# Side-chain swaps in a nanobody against a nitrite reductase small subunit

A loop cysteine, followed directly by a tryptophan and a proline, marks this site on the small subunit of nitrite reductase (NAD(P)H) from an Acidimicrobiales bacterium. The binder is a 113-residue nanobody, numbered sequentially rather than by an antibody scheme. All structures are computer models, and all effects on binding are predicted from them, not measured.

Target sequence: MSRWIRVVPTDDLIEGRGVCGLVGESCVAVFRLPGGSFAAVGGIDPRSGANVMAHGLTGSVEVDGQDVAFVASPLDKHRYRLDTGDALASDEPGLGCWPFRVVDDIVEVAAAVGEWVAPGPVVG

Starting nanobody: DVQLQASGGGSVQAGGSLRLSCVASQNDLELFVLGWYRQVPGSQRERVALIFFGTITYAGSVEGRFTISRDNAKNSIYLQMNNLKPEDSAVYYCRANGPKSYWGQGTQVTVSS

Backbone model:
Amino acid sequence: MSRWIRVVPTDDLIEGRGVCGLVGESCVAVFRLPGGSFAAVGGIDPRSGANVMAHGLTGSVEVDGQDVAFVASPLDKHRYRLDTGDALASDEPGLGCWPFRVVDDIVEVAAAVGEWVAPGPVVG
Amino acid sequence: DVQLQASGGGSVQAGGSLRLSCVASQNDLELFVLGWYRQVPGSQRERVALIFFGTITYAGSVEGRFTISRDNAKNSIYLQMNNLKPEDSAVYYCRANGPKSYWGQGTQVTVSS
């Protein structure tokens, strides 16, 4: 069971500038990548807890012979891969990633079913 | 929480083949970036293959030799590994990556020359 949340028209996405959206209860940052693709990663900087990643500086770096797009936290420049949300430099916590699709020129992002239905004391 | 159980590892001579399997406890795997990673002791886990709704990517070192696939009826993903080389020796982990990341326990692959 999945919900697709309309986040941003593709025409409103500029390379290097993310857009923050609320997907379920999660803050998600959506980026346009070089080559016209997109990425959806967590908006919360895991090191500070601040919802700042949509404002991070993007770039690319070569990993294993392939260019990997990243976003750097505007607070401490710690870099995260845009394809997986993983931290580049270590096994530290990443941003997470969300599935996305483009429907009628709108980027839609899915709430993760497992996260929404996972057991908790409040929601059962 | 997604629980993942990886299997299919073992020892094989160079040039051989193995098929890894990963069974998930959740039935909505299509909402995750599914993949296989591998790790040699002392190194970071490296991405081997990813599958995400209609898109499959491979690490350059395995492209053409490895094939990731999914069987939704069995709630499983697979990695077919052909023409194995000693440098493919590692612990292989399956992953369901989304807002949170869930990992299988790993399965050892050993390729002797």
């Amino acid at each position: 069971m999945s919900r697709w949340i309309r986040v941003v028209p593709t025409d409103d996405l500029i390379e290097g500038r993310g857009v923050c959206g609320l997907v379920g209860e999660s803050c998600v940052a959506v980026f346009r990548l070089p080559g016209g693709s997109f990425a959806a990663v967590g908006g919360i900087d895991p090191r500070s807890g601040a919802n700042v990643m949509a404002h991070g500086l993007t770039g690319s770096v070569e990993v294993d012979g392939q260019d990997v797009a990243f976003v750097a936290s505007p607070l401490d420049k710690h870099r995260y891969r845009l394809d997986t949300g993983d931290a580049l430099a270590s096994d530290e916590p990443g941003l997470g990633c969300w599935p996305f699709r483009v429907v009628d020129d709108i980027v839609e992002v899915a709430a993760a079913v497992g996260e929404w239905v996972a057991p908790g004391p409040v929601v059962g | 929480d997604v629980q993942l159980q990886a299997s299919g590892g073992g020892s094989v001579q160079a040039g051989g083949s193995l098929r890894l399997s990963c069974v998930a406890s959740q039935n909505d795997l299509e909402l995750f970036v599914l993949g296989w990673y591998r790790q040699v002791p002392g190194s970071q886990r490296e991405r081997v293959a990813l599958i995400f709704f209609g898109t499959i990517t491979y690490a350059g070192s395995v492209e053409g030799r490895f094939t990731i696939s999914r069987d939704n009826a069995k709630n499983s993903i697979y990695l077919q590994m052909n023409n194995l080389k000693p440098e493919d020796s590692a612990v292989y982990y399956c992953r369901a990556n989304g807002p949170k990341s869930y990992w299988g326990q790993g399965t050892q692959v050993t390729v002797s020359s």

Initially, the binder's CDR3 pairs backbones with target Cys97 and forms a salt bridge to target Asp86, while CDR1 and CDR2 add nonpolar contacts.

## Proline in place of Phe52

Binder Phe52, in CDR2, rests against target Pro99. Put simply, proline here is predicted to make the binder stick much more tightly, and this design becomes the running best.

The proline has no steady contact, but the pose shifts: binder Leu31 reaches target Pro99, Gln44 meets target Ser90, and the Gly60 backbone hydrogen-bonds to target Asp64. Removing the bulky ring may let the nanobody seat better.

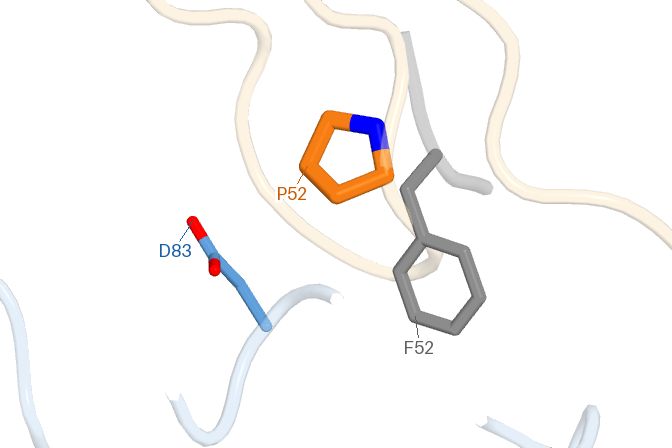
Proline (orange) in place of Phe52 (gray) with target Asp83 (blue), the old binder overlaid on the new pose. Each close-up shows one of several predicted models, with close polar atoms joined by dashes; the text goes by what most predictions agree on, which may be fewer bonds.

## Glutamate in place of Gly54

Binder Gly54, in CDR2, has no stable contact. Relative to the running best, the glutamate design is predicted to bind worse, and it is set aside.

Glutamate lies against target Phe100, but the pose moves and binder Gly60 loses its hydrogen bond to target Asp64. In this pose, the new contact may not repay that loss.

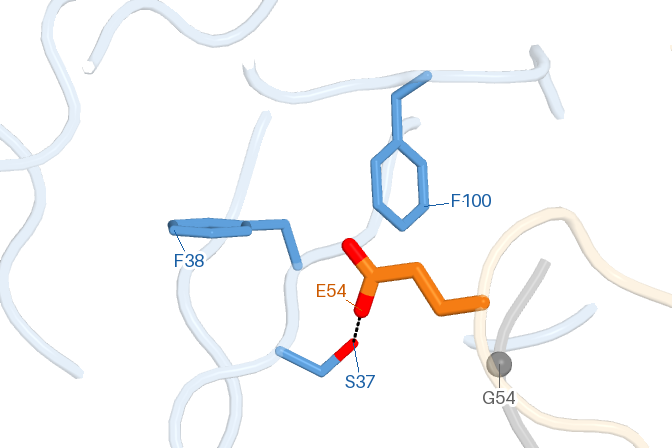
Glutamate in place of Gly54, with target Ser37, Phe38 and Phe100.

## Aspartate in place of Glu30

Binder Glu30, in CDR1, makes no lasting contact. Introducing aspartate leaves predicted affinity about unchanged, so glutamate stays.

Aspartate grazes target Pro99, and binder Phe53 gains contact with target Cys97. Shortening a peripheral side chain while keeping its charge seems to matter little.

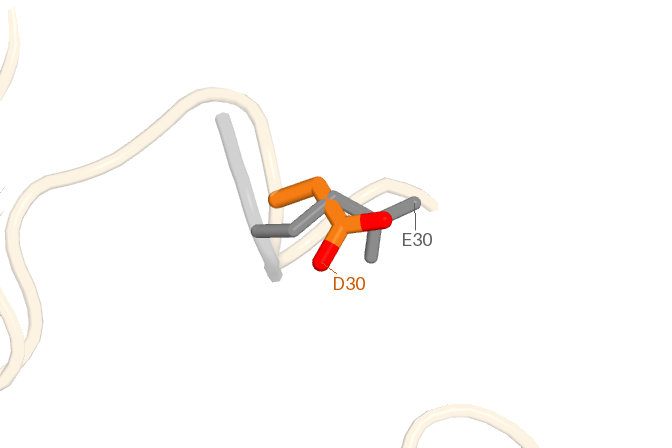
Aspartate in place of Glu30, with no target residue near enough to draw.

## Glycine in place of Arg95

Binder Arg95, in CDR3, forms the salt bridge to target Asp86. Computed affinity following the swap to glycine turns out far lower, and arginine is kept.

No reliable pose emerges. Glycine removes the charge pair and may loosen the base of the loop, though this design cannot separate those effects.

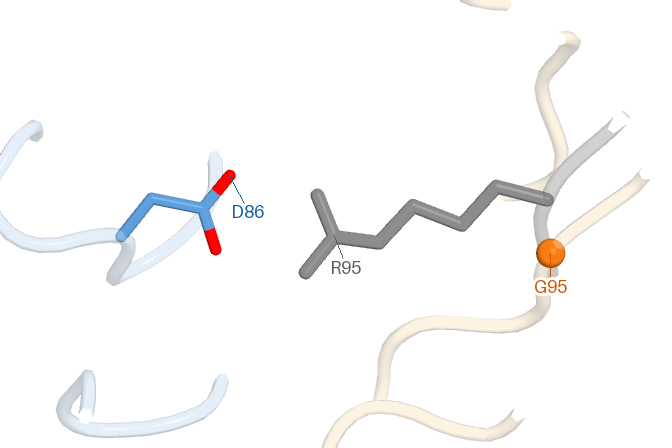
Glycine in place of Arg95, with target Asp86.

## Glycine, serine and tyrosine in place of Phe53, Gly98 and Lys100

In CDR2, binder Phe53 covers target Trp98, Pro99 and Phe100. In CDR3, Gly98 pairs backbones with target Cys97, and Lys100 has no steady partner. Together, the swaps are expected to make the binder stick much less tightly, and none is kept.

Gly53 only brushes target Phe100, Ser98 loses the backbone bond, and Tyr100 meets target Trp116. The shifted pose gains some packing, including binder Leu50 on target Asp83, but gives up the contacts that came with Pro52. The lost backbone pairing is a plausible cause, although no swap is isolated.

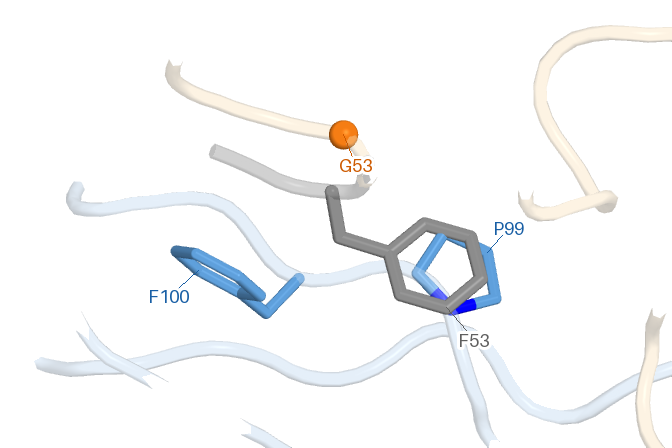
Glycine in place of Phe53 with target Pro99 and Phe100, the old binder overlaid on the new pose.

## Asparagine and glycine in place of Pro52 and Phe53

Binder Pro52 has no steady contact, while Phe53 covers target Trp98, Pro99 and Phe100. Relative to the running best, this design is predicted to bind better, and both swaps carry forward.

Asn52 lies against target Phe100 and hydrogen-bonds to its backbone; Gly53 makes only glancing contacts. As the pose shifts, binder Leu31 moves from target Pro99 to Ala111, Val33 takes up target Pro99, and Asn97 meets target Cys97. Binder Gly60 releases target Asp64, and binder Pro99 leaves target Ala112. Glycine may make room for the asparagine's bond, but credit belongs to the pair.

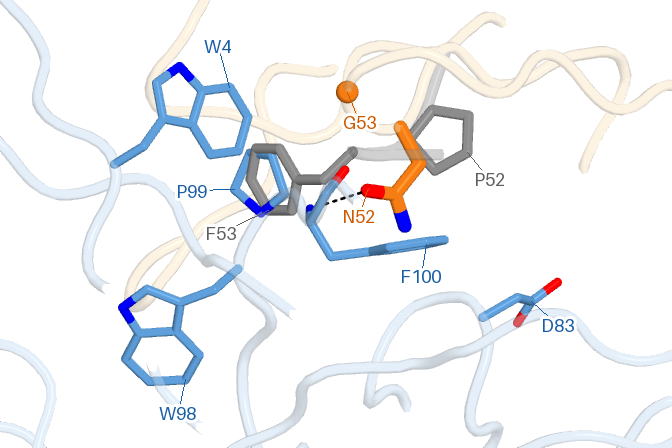
Asparagine and glycine in place of Pro52 and Phe53 with target Trp4, Trp98, Pro99 and Phe100, the old binder overlaid on the new pose.

## Serine in place of Arg95

Binder Arg95 still pairs with target Asp86. Introducing serine sharply decreases predicted affinity, and the swap is dropped.

The model finds no dependable pose. A short hydroxyl side chain presumably cannot stand in for arginine's reach and charge in this arrangement.

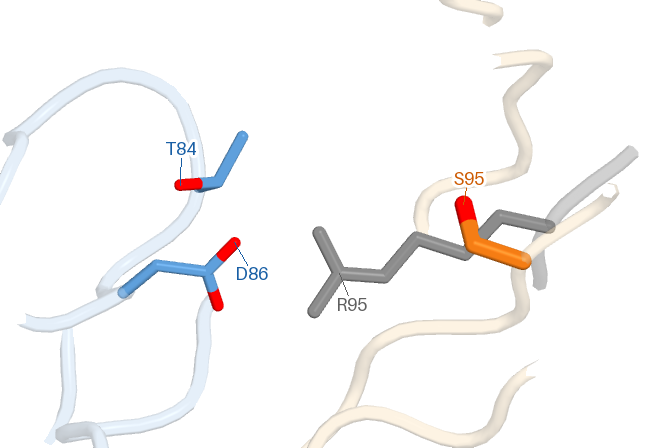
Serine in place of Arg95, with target Thr84 and Asp86.

## Lysine in place of Arg95

This swap offers target Asp86 a different cation from binder Arg95. Modelled affinity turns out far lower, so arginine remains.

Lysine keeps the salt bridge, and binder Asn97 even adds packing on target Thr84 and a hydrogen bond to Asp86. The contacts do not explain the loss, but charge alone appears insufficient.

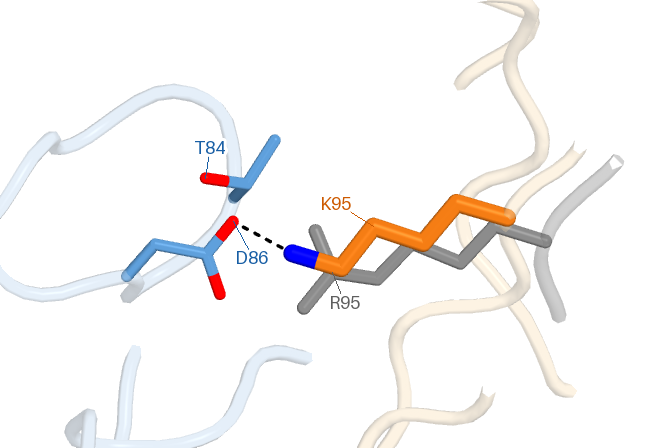
Lysine in place of Arg95, with target Thr84 and Asp86.

## Tyrosine in place of Asn52

Binder Asn52 touches target Phe100 and bonds to its backbone. Put simply, tyrosine is predicted to make the binder stick far less tightly, and it is discarded.

The ring still contacts target Phe100, but the hydrogen bond is gone. Tyrosine's hydroxyl probably sits too far out to replace the short amide.

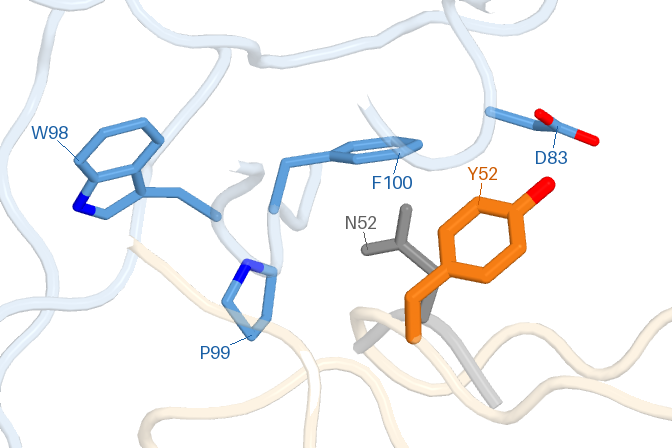
Tyrosine in place of Asn52, with target Asp83, Trp98, Pro99 and Phe100.

## Threonine, arginine and glutamine in place of Leu31, Phe32 and Asn52

In CDR1, binder Leu31 lies across target Ala110, Ala111 and Ala112, and Phe32 skims target Pro99; Asn52 holds its backbone bond. Relative to the running best, this design is expected to bind much worse, and all three swaps are dropped.

Thr31 no longer reaches target Ala110, Arg32 still only skims target Pro99, and Gln52 touches target Phe100 without the bond. Reduced nonpolar cover and an overlong amide could both contribute.

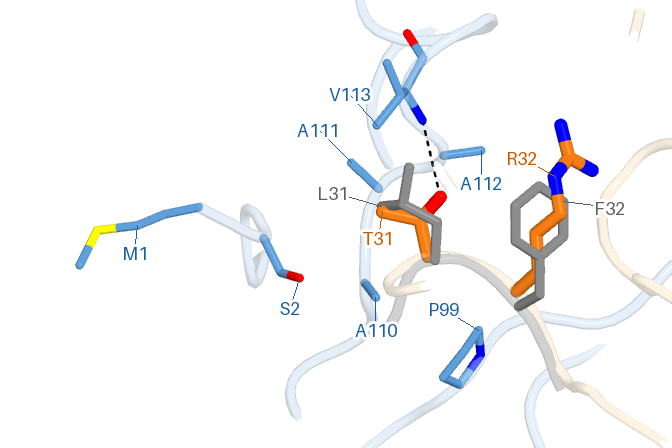
Threonine and arginine in place of Leu31 and Phe32, with target Pro99 and Ala110 to Val113.

## Leucine in place of Tyr58

Binder Tyr58, at the end of CDR2, lightly touches target Gln66. Introducing leucine increases predicted affinity, giving a new running best.

Leucine touches the same glutamine just as lightly, so the contacts offer no explanation. A smaller side chain may fit this edge better.

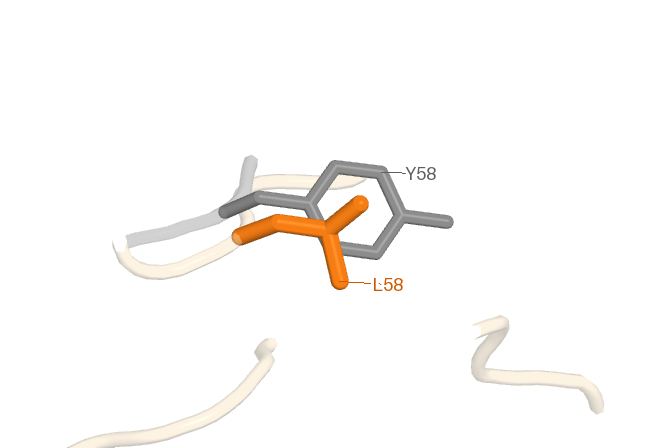
Leucine in place of Tyr58, with no target residue near enough to draw.

## Phenylalanine in place of Leu58

Binder Leu58 grazes target Gln66. Computed affinity following the swap to phenylalanine turns out lower, and leucine stays.

Phenylalanine makes no steady contact. Both aromatic residues trail leucine, which suggests that the ring, rather than tyrosine's hydroxyl, is the drawback.

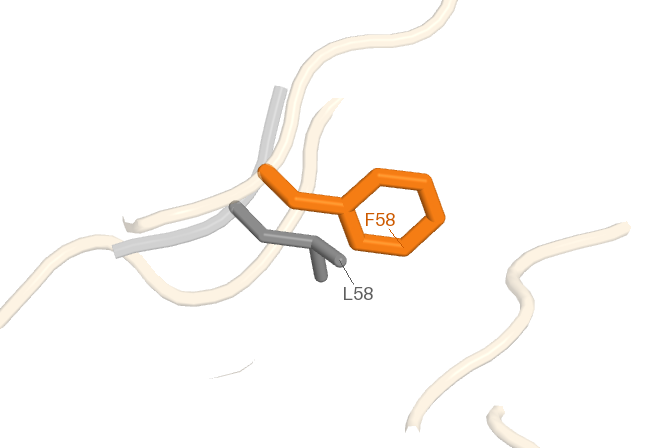
Phenylalanine in place of Leu58, with no target residue near enough to draw.

## Arginine and threonine in place of Leu31 and Phe32

Binder Leu31 covers target Ala110 to Ala112, and Phe32 brushes target Pro99. This pair of swaps is expected to make the binder stick much less tightly, and neither is retained.

Arg31 leaves the alanines for target Val113, while Thr32 stays marginal. Alanine methyl groups likely suit leucine better than a charged side chain, but Phe32 changes too and may help shape the loop.

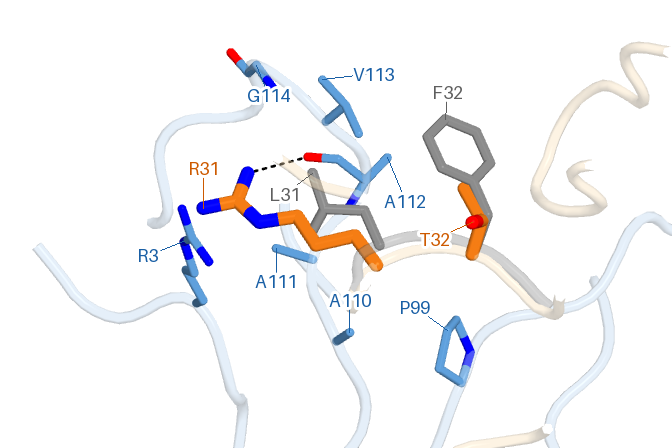
Arginine and threonine in place of Leu31 and Phe32, with target Arg3, Pro99 and Ala110 to Val113.

## Methionine in place of Asn52

Binder Asn52 hydrogen-bonds to the backbone of target Phe100. Relative to the running best, the methionine design is predicted to bind far worse, so asparagine is kept.

Methionine preserves the packing but not the bond, as tyrosine and glutamine do. That shared loss suggests this pose needs a polar group at asparagine's reach.

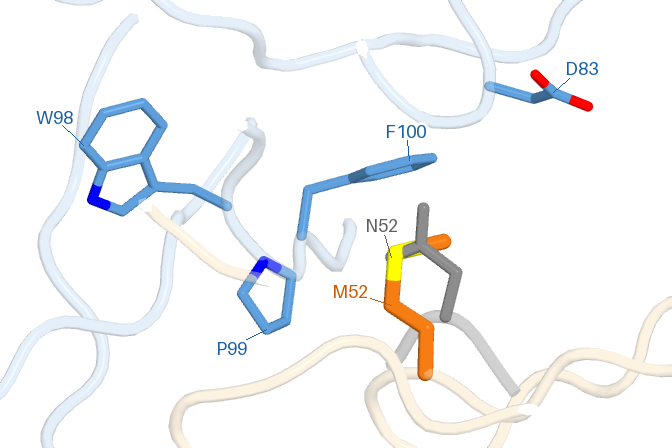
Methionine in place of Asn52, with target Asp83, Trp98, Pro99 and Phe100.

## Alanine in place of Arg95

Binder Arg95 remains the partner of target Asp86. Introducing alanine leaves predicted affinity about the same, and the running best keeps arginine.

Alanine has no steady contact, and the pose shifts. Binder Arg47 now pairs with target Asp86, and Glu30 with target Arg101. Binder Leu31 trades target Ala111 and Ala112 for Trp4, and Val33 leaves target Cys97. The new salt bridges probably compensate, though it is unclear why glycine and serine allow no such rescue.

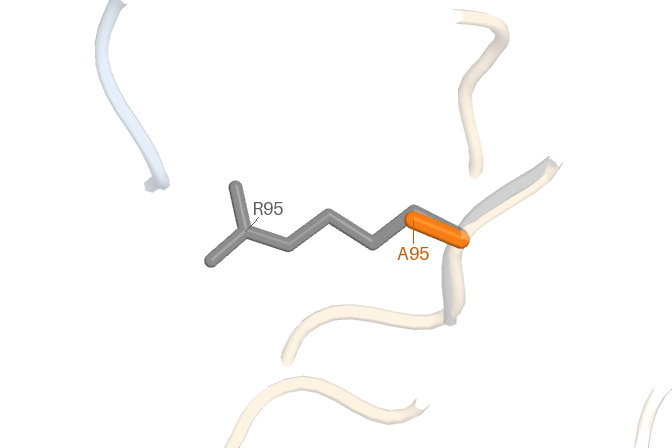
Alanine in place of Arg95, the old binder overlaid on the new pose, with no target residue near enough to draw.

## Serine, glutamate and serine in place of Asp28, Gly54 and Ala59

Binder Asp28, in CDR1, now has no steady contact; in CDR2, Gly54 grazes target Phe100 and Ala59 grazes target Gln66. Modelled affinity following these swaps turns out higher, and all three enter the running best.

Ser28 stays free, Ser59 still brushes target Gln66, and Glu54 lightly touches target Phe100 and Arg101. Attraction to that arginine might help, but no swap is isolated. Glu54 alone lowers predicted affinity in the earlier Pro52 design, so its effect may depend on its surroundings.

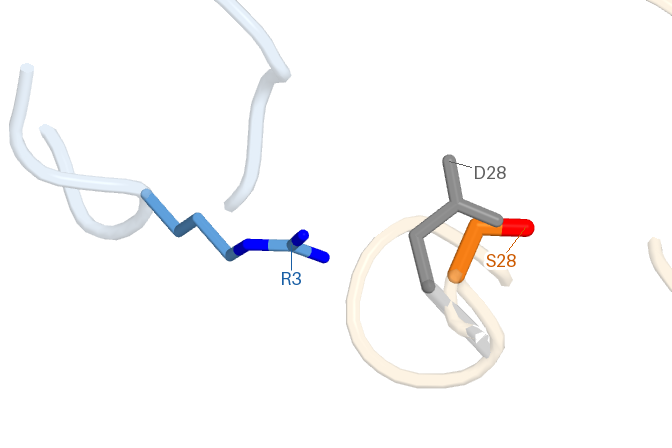
Serine in place of Asp28, with target Arg3.

## Proline in place of Val33

Binder Val33, in CDR1, sits against target Cys97 and Pro99. Put simply, proline is predicted to make the binder stick much less tightly, and valine stays.

The nanobody adopts a different pose, with Pro33 against target Thr84 and Cys97 but off target Pro99. Proline lacks a backbone NH and restricts the chain, which may distort this central contact.

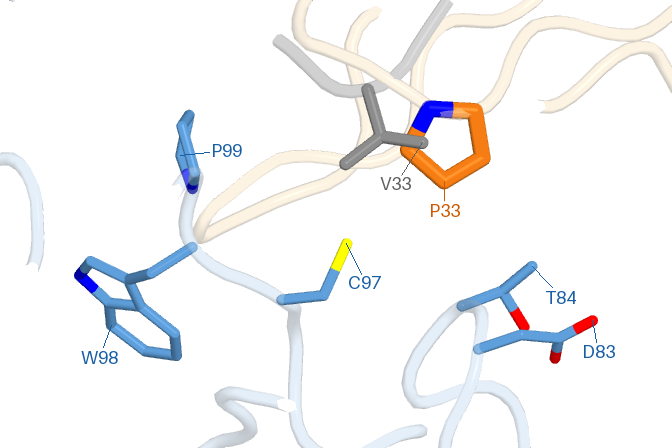
Proline in place of Val33, with target Asp83, Thr84, Cys97, Trp98 and Pro99.

## The final design

The best design overall carries Ser28, Asn52, Gly53, Glu54, Leu58 and Ser59. It is predicted to bind far better than the starting nanobody, and its interface is modelled with confidence.

Final nanobody: DVQLQASGGGSVQAGGSLRLSCVASQNSLELFVLGWYRQVPGSQRERVALINGETITLSGSVEGRFTISRDNAKNSIYLQMNNLKPEDSAVYYCRANGPKSYWGQGTQVTVSS

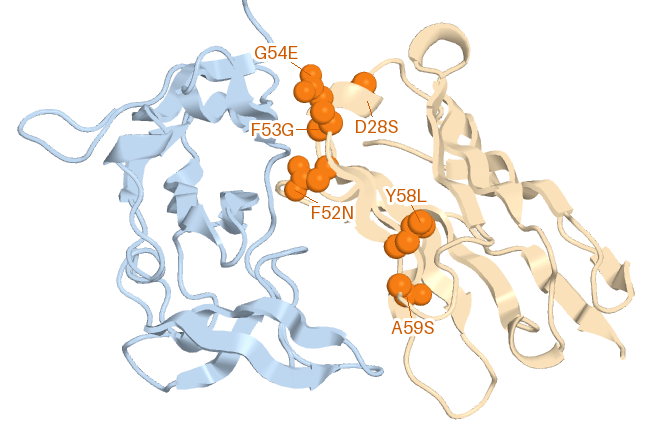
The final complex, with the target pale blue, the binder pale orange and side chains that differ from the start as orange spheres.

## What the target wants from a binder

The predictions favor compact nonpolar cover for the target's Cys97 to Pro99 loop, supplied by binder Val33 and Pro99. They also favor reaching the target's backbone: binder Gly98 bonds to Cys97, Asn97 to Thr84, and Asn52, beside Gly53, to Phe100. Target Asp86 is best served by an arginine, here at binder position 95.

Toward the edges, the models favor binder Leu31 against target Ala111 and Ala112, although it is never swapped alone, and leucine over an aromatic ring at position 58. Framework Arg47 adds a salt bridge to target Asp83 and a hydrogen bond to target Gln66. Like charges remain close, binder Glu46 by target Asp64 and Arg47 by target Arg81, and their cost is untested.

The predictions disfavor longer or aromatic side chains at binder position 52, proline at 33, and polar replacement of Leu31 and Phe32 together. At position 95 they disfavor glycine, serine and even lysine, while alanine merely breaks even in a shifted pose.